# Side-chain swaps in a minibinder against Azaphilone pigments biosynthesis cluster protein L

The target was the Azaphilone pigments biosynthesis cluster protein L N-terminal domain-containing protein from leotiomyceta.

Target sequence: MDPLSITAAIIAITTAAVQSVQCLTKTIDSFSEAPDTVKNVRVDLNAIRPVLQNLLKVIQGNPSQISFSEHIAQAIQNCETACRVFQLQVERWMRHSSKDKLFWVDRWKVGLLLPERIKTFRGKLTDCKGTLSIALSTATIITASRQESLMKEMRDMMLQHNEVVIRQKITQAEVDEDERAHNLQQLTDSESNEPHFSSLLARERDQSKHQLLQELEKREATNSIFREICEEALSKTVYERTGQMIKRVKATNHSSALAGFINTSEQEHSIFQDISDITADNRSIAVVGVVGDFDFKSLYTTVGSGSAPGKGSEIQEDMKI

Starting minibinder: MKKNKELLKQVLKFMKYVLKLQPNKKAKKVFKEFEKEAKKNKGKFTKKELLEVIAEFLDAFFD

All structures and binding effects described here were predicted by computer, and none was measured at the bench.

## Ile54Met

Ile54, on the binder's third helix, lay against target Met154 and Met157. Swapping it for methionine left computed binding about level, so the starting design remained the reference. Met54 reached the same partners, suggesting that one hydrophobic side chain could stand in for another in this setting.

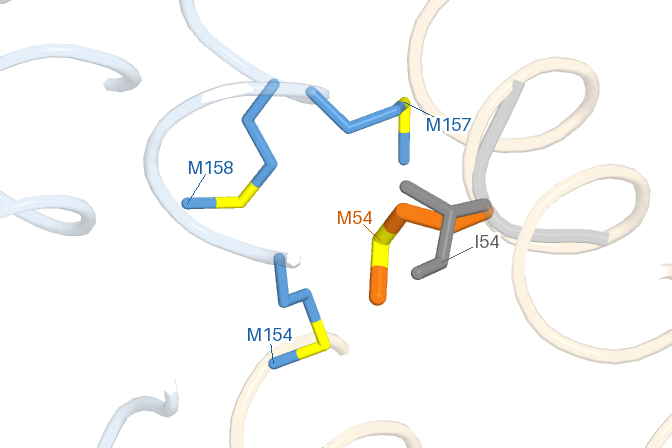
Ile54Met, with the old side chain in gray, the new one in orange, and target Met154, Met157 and Met158 in blue. Dashes in these pictures mark polar contacts in a single prediction; the text counts only contacts that most of the models share.

## Ile54Val

This candidate shortened the same isoleucine, beside target Met154 and Met157, to valine. The prediction hardly moved, and the reference stayed. Val54 kept only Met157, and binder Lys47 stopped resting against target Glu153. New contacts from binder Phe61 and Phe62 may have compensated.

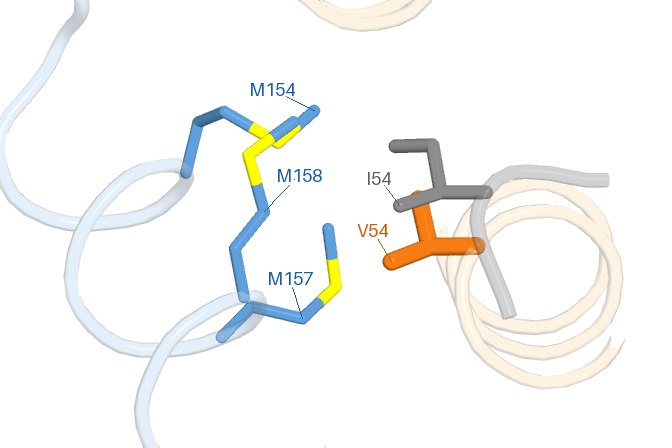
Ile54Val beside target Met154, Met157 and Met158.

## Leu7Ala

Leu7, on the binder's first helix, touched target Met151 and Met154 and was cut back to alanine. Computed binding was essentially unchanged, and the swap was not kept. Ala7 only grazed those methionines, while binder Ile54 traded target Met154 for Met158. The leucine apparently contributed little here.

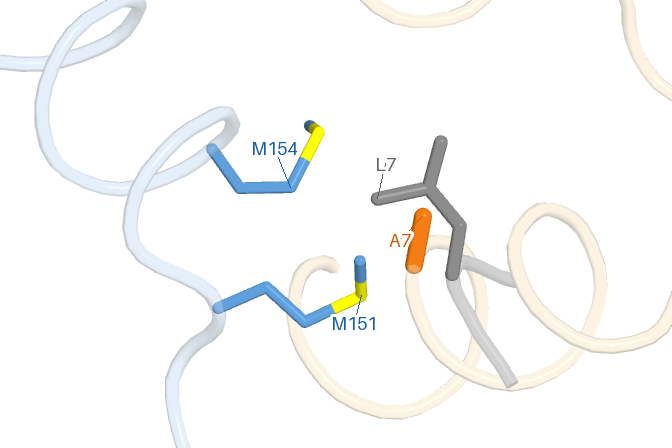
Leu7Ala near target Met151 and Met154.

## Phe14Lys

Lysine replaced Phe14, a first-helix residue whose ring met target Ala144, Met154 and Met158. Computed binding went down, so phenylalanine stayed. The candidate could not be placed reliably on the target, leaving its contacts unknown. A charged amine was probably a poor substitute for a ring in such nonpolar surroundings.

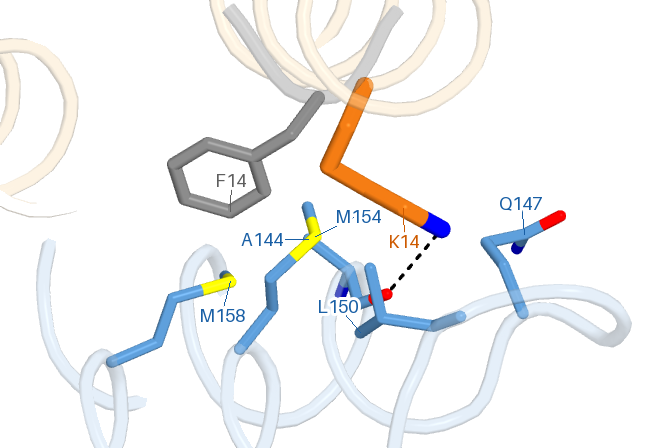
Phe14Lys with target Ala144, Gln147, Leu150, Met154 and Met158.

## Leu7Met and Ala55Gly

Binder Leu7, against target Met151 and Met154, became methionine, while third-helix Ala55, against target His161, became glycine. The pair brought neither a predicted gain nor a loss and was set aside. Met7 retained both partners, whereas Gly55 scarcely reached the histidine. Both swaps seemed tolerated, although opposing effects could have cancelled.

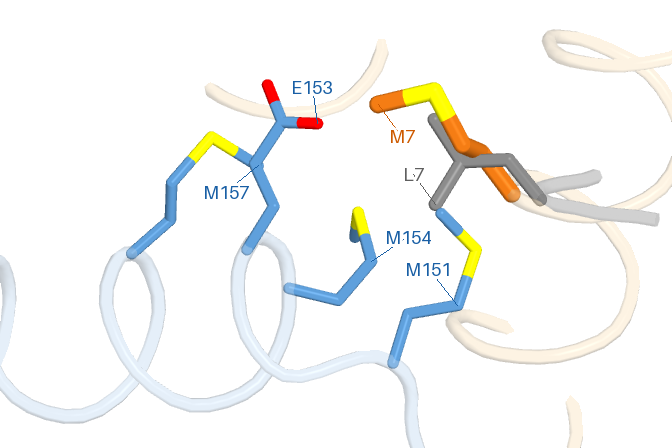
Leu7Met among target Met151, Glu153, Met154 and Met157.

## Leu7Pro and Val11Lys

In the binder's first helix, proline replaced Leu7, which touched target Met151 and Met154, and lysine replaced Val11, which touched Met154. The result was a predicted loss, and neither was kept. No dependable bound arrangement emerged. Proline may have disrupted the helix, or lysine may have brought charge against a greasy surface, but the pair could not separate these explanations.

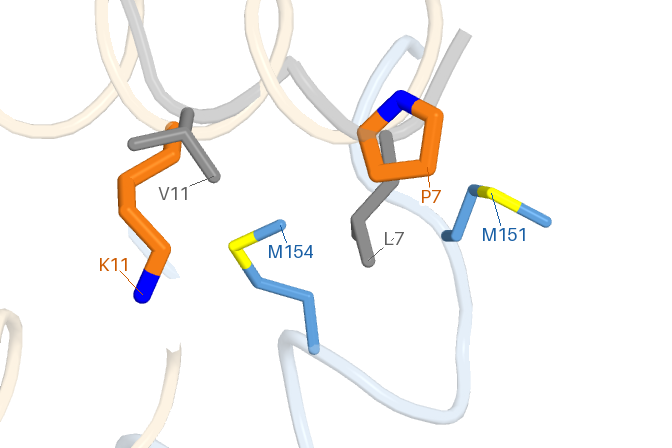
Leu7Pro and Val11Lys by target Met151 and Met154.

## Phe62Tyr

Phe62, in the binder's C-terminal loop, rested against target Ile134, Ser137 and Val165, and tyrosine added a hydroxyl to its ring. Computed binding went up sharply, making this candidate the reference. Tyr62 preserved those contacts and also touched and hydrogen-bonded to target Asn162. The likely advantage was gaining a polar partner without giving up the ring's fit.

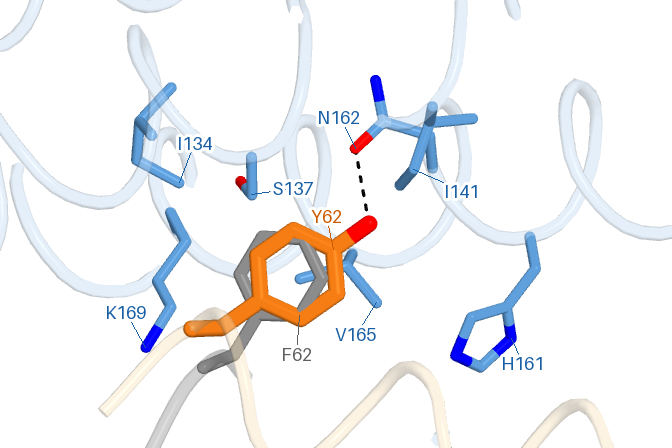
Phe62Tyr with nearby target residues, including Ile134, Ser137, Asn162 and Val165.

## Val11Leu

In the new reference, binder Val11 only brushed target Met154. Lengthening it to leucine gave a predicted gain, and the reference now carried both Leu11 and Tyr62.

Leu11 settled against target Met154 and Met158, plausibly filling space that valine could not reach. Binder Glu6, Leu7 and Val18 picked up target Met151, Glu153 and Thr140, respectively, while binder Phe14 and Ile54 lost Met154. This wider rearrangement may also have contributed.

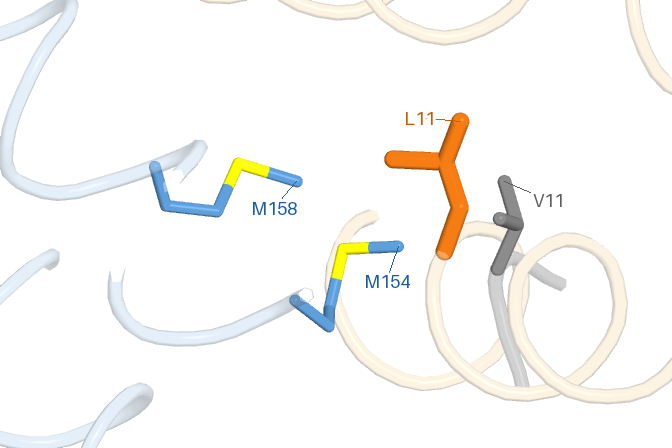
Val11Leu facing target Met154 and Met158.

## Ile54Met alongside Leu11 and Tyr62

Binder Ile54, now touching target Met157 and Met158, was again swapped for methionine. Computed binding went down, and isoleucine was retained. Met54 had the same partners, but binder Leu7 lost target Met151, and hydrogen bonds disappeared from binder Gln22 to target Ser137 and from the Tyr62 backbone to target Lys169. The swap had been neutral earlier, so the rearranged interface seemed less forgiving.

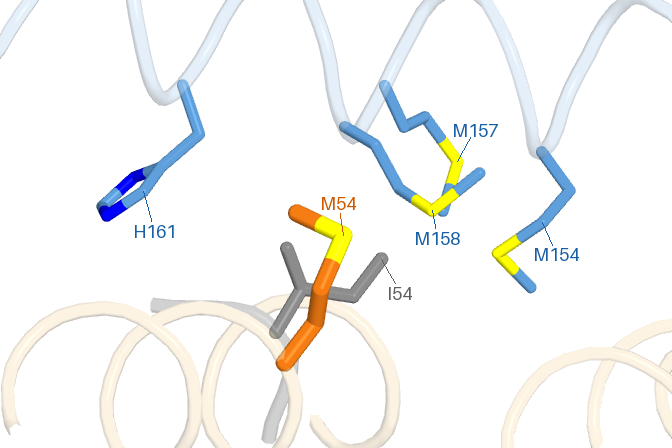
Ile54Met with target Met154, Met157, Met158 and His161.

## Leu7Val and Leu11Met

Valine replaced binder Leu7, which contacted target Met151, Glu153 and Met154, and methionine replaced binder Leu11, which contacted Met154 and Met158. A large predicted loss followed, leaving the reference as it was. Val7 held only Met151, Met11 held only Met154, and binder Glu6 lost Met151. Thinner coverage of the target's methionines was a plausible cause, though neither swap could be blamed alone.

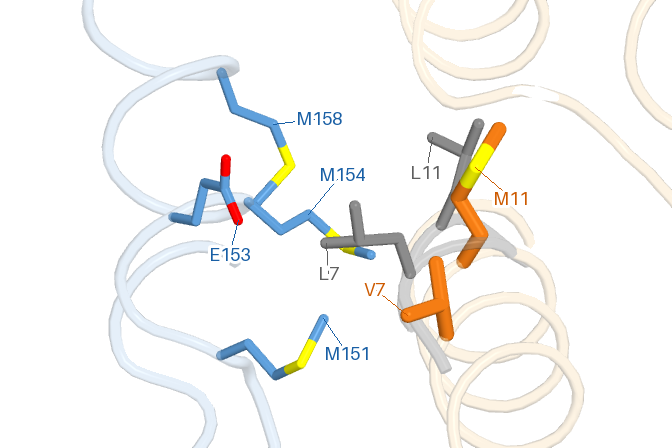
Leu7Val and Leu11Met opposite target Met151, Glu153, Met154 and Met158.

## Leu11Ile

Binder Leu11, spanning target Met154 and Met158, became its isomer isoleucine. This lowered computed binding and was dropped. Ile11 kept only Met154, and binder Leu7 lost target Met151 and Glu153, although binder Phe14 regained Met154. With size unchanged, shape was the likely issue, since isoleucine, like valine, branches right next to the backbone.

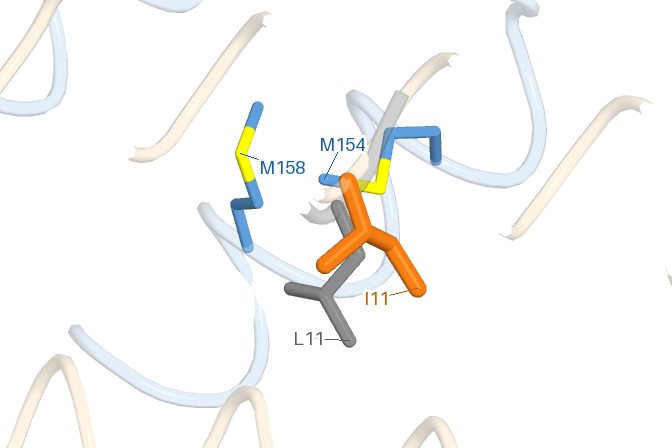
Leu11Ile next to target Met154 and Met158.

## Ile54Leu

This candidate put leucine in place of binder Ile54, the neighbor of target Met157 and Met158. It produced a predicted loss, so the reference held. Leu54 added target Met154, and binder Tyr17 gained a hydrogen bond to target Gln147. However, binder Ala55 lost target His161, and the hydrogen bonds to target Ser137 and Lys169 vanished, as with the second Ile54Met candidate. Reshaping position 54 may have shifted how the whole binder sat.

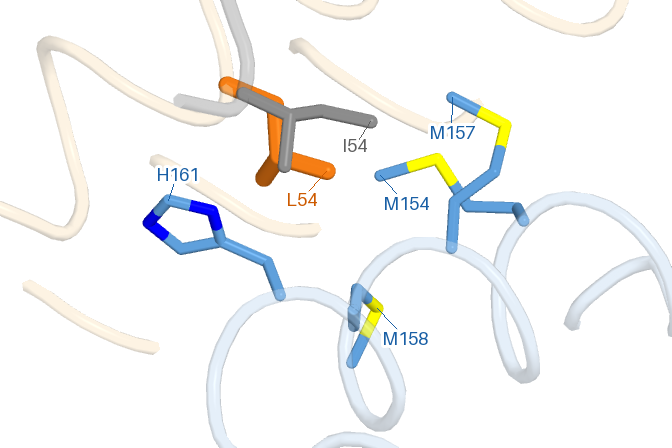
Ile54Leu amid target Met154, Met157, Met158 and His161.

## Lys47Arg

Lys47, on the binder's third helix, leaned on target Glu153 and formed a salt bridge with it. With arginine there, computed binding held steady, and the reference kept lysine. Arg47 maintained the salt bridge without the close packing, suggesting that either positive side chain would serve.

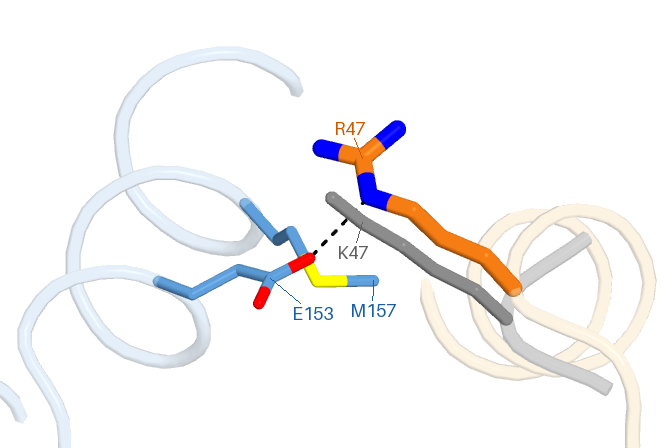
Lys47Arg near target Glu153 and Met157.

## Leu11Phe

Phenylalanine took the place of binder Leu11 against target Met154 and Met158. Computed binding went down steeply, and leucine stayed. Phe11 touched the same methionines, so the contacts did not explain the result. The rigid ring may simply have been too bulky for the space.

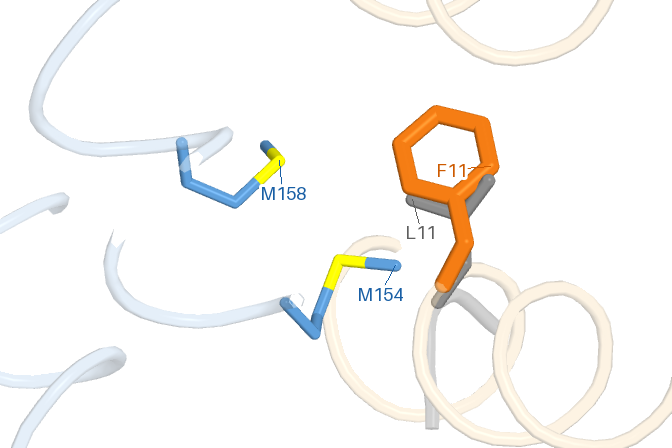
Leu11Phe alongside target Met154 and Met158.

## Tyr62Glu

Binder Tyr62 lay against target Ile134, Ser137 and Val165, hydrogen-bonding to Asn162 and, through its backbone, to Lys169. Swapping it for glutamate caused a large predicted loss, and tyrosine was kept. Glu62 formed a salt bridge with Lys169 but abandoned the other partners. Hydrogen bonds from binder Gln22, Pro23 and Asp59 to target Ser137, Asn54 and His161, respectively, also went. A charge pair apparently could not replace the aromatic anchor.

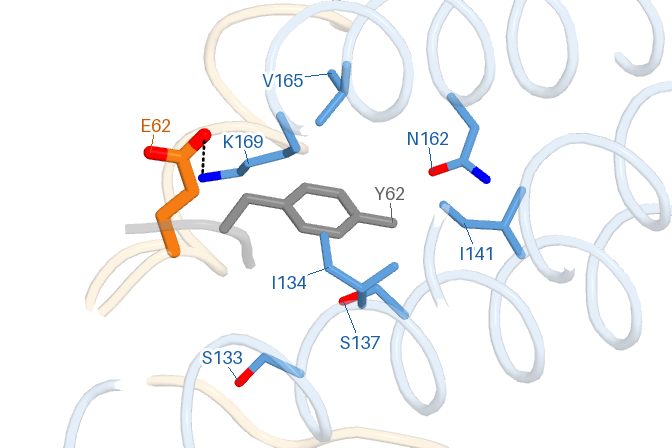
Tyr62Glu with surrounding target residues, including Ile134, Ser137, Asn162, Val165 and Lys169.

## Phe31Tyr and Leu58Ile

Phe31, on the binder's second helix, had no lasting target contact and became tyrosine. Third-helix Leu58, against target Ile141, Met158 and His161, became isoleucine. Together they raised computed binding, and both entered the reference.

Tyr31 still lacked a steady target partner, and Ile58 kept the leucine's neighbors. Binder Tyr62 gained a hydrogen bond to the backbone of target Thr138, while binder Pro23 lost its backbone bond to target Asn54. A subtle reseating might explain the predicted gain, but neither swap was tested alone.

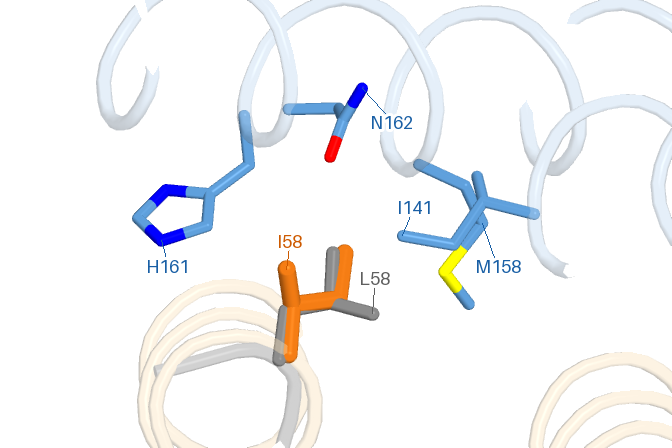
Leu58Ile beside target Ile141, Met158, His161 and Asn162.

## Gln10Arg and Gln22Lys

First-helix Gln10 hydrogen-bonded to the target backbone at Ser149 and Met151 and touched Leu150, Met151 and Met154. Gln22, in the following binder loop, touched target Leu136 and Thr140 and hydrogen-bonded to Ser137 and Thr140. They became arginine and lysine, respectively.

Computed binding went far down, and both glutamines stayed. The candidate's position on the target was too uncertain to read contacts from. Longer, charged side chains probably could not reproduce the amides' hydrogen bonds, though either swap might have done most of the damage.

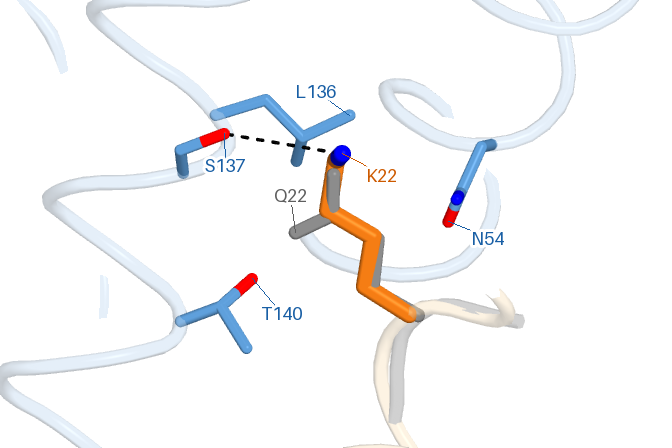
Gln22Lys near target Asn54, Leu136, Ser137 and Thr140.

## The final design and what the predictions favored

The best design combined Val11Leu, Phe31Tyr, Leu58Ile and Phe62Tyr, with a confidently modelled interface and a large predicted gain over the start.

Final sequence: MKKNKELLKQLLKFMKYVLKLQPNKKAKKVYKEFEKEAKKNKGKFTKKELLEVIAEFIDAFYD

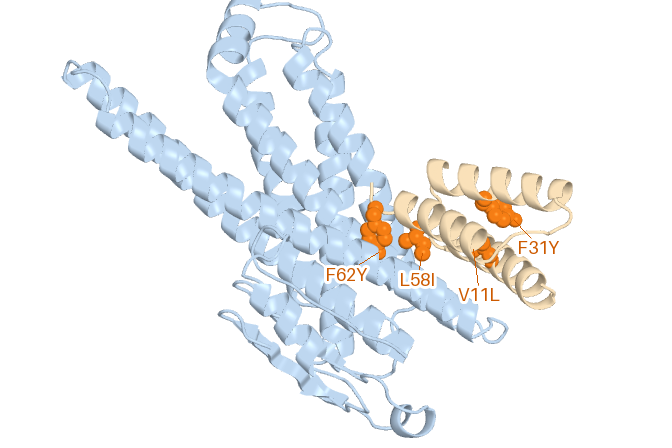
The final complex, with the target in pale blue, the binder in pale orange, and side chains that differ from the start as orange spheres.

The predictions favored well-fitted hydrophobic side chains over target Met151, Met154, Met157 and Met158. On the binder, that meant leucine at 11, phenylalanine rather than lysine at 14 and, once Leu11 and Tyr62 were present, isoleucine at 54. Ile58 continued this surface toward target Ile141, though its predicted benefit was seen only together with Tyr31. Binder position 7 tolerated alanine early on, and position 47 accepted lysine or arginine opposite target Glu153.

Around that patch, the predictions favored neutral hydrogen-bonding groups. The clearest case was binder Tyr62, with its ring against target Ile134 and Val165 and hydrogen bonds to Thr138 and Asn162. Binder Gln10 and Gln22 also looked worth keeping, although they were only changed together.

The swaps to avoid, by these predictions, were lysine at binder position 14, glutamate at 62, isoleucine or phenylalanine at 11, and methionine or leucine at 54 in the refined interface. The pairs Pro7 with Lys11, Val7 with Met11, and Arg10 with Lys22 were also disfavored. Hydrophobicity alone was not enough against this target, where even exchanging leucine and isoleucine moved computed binding.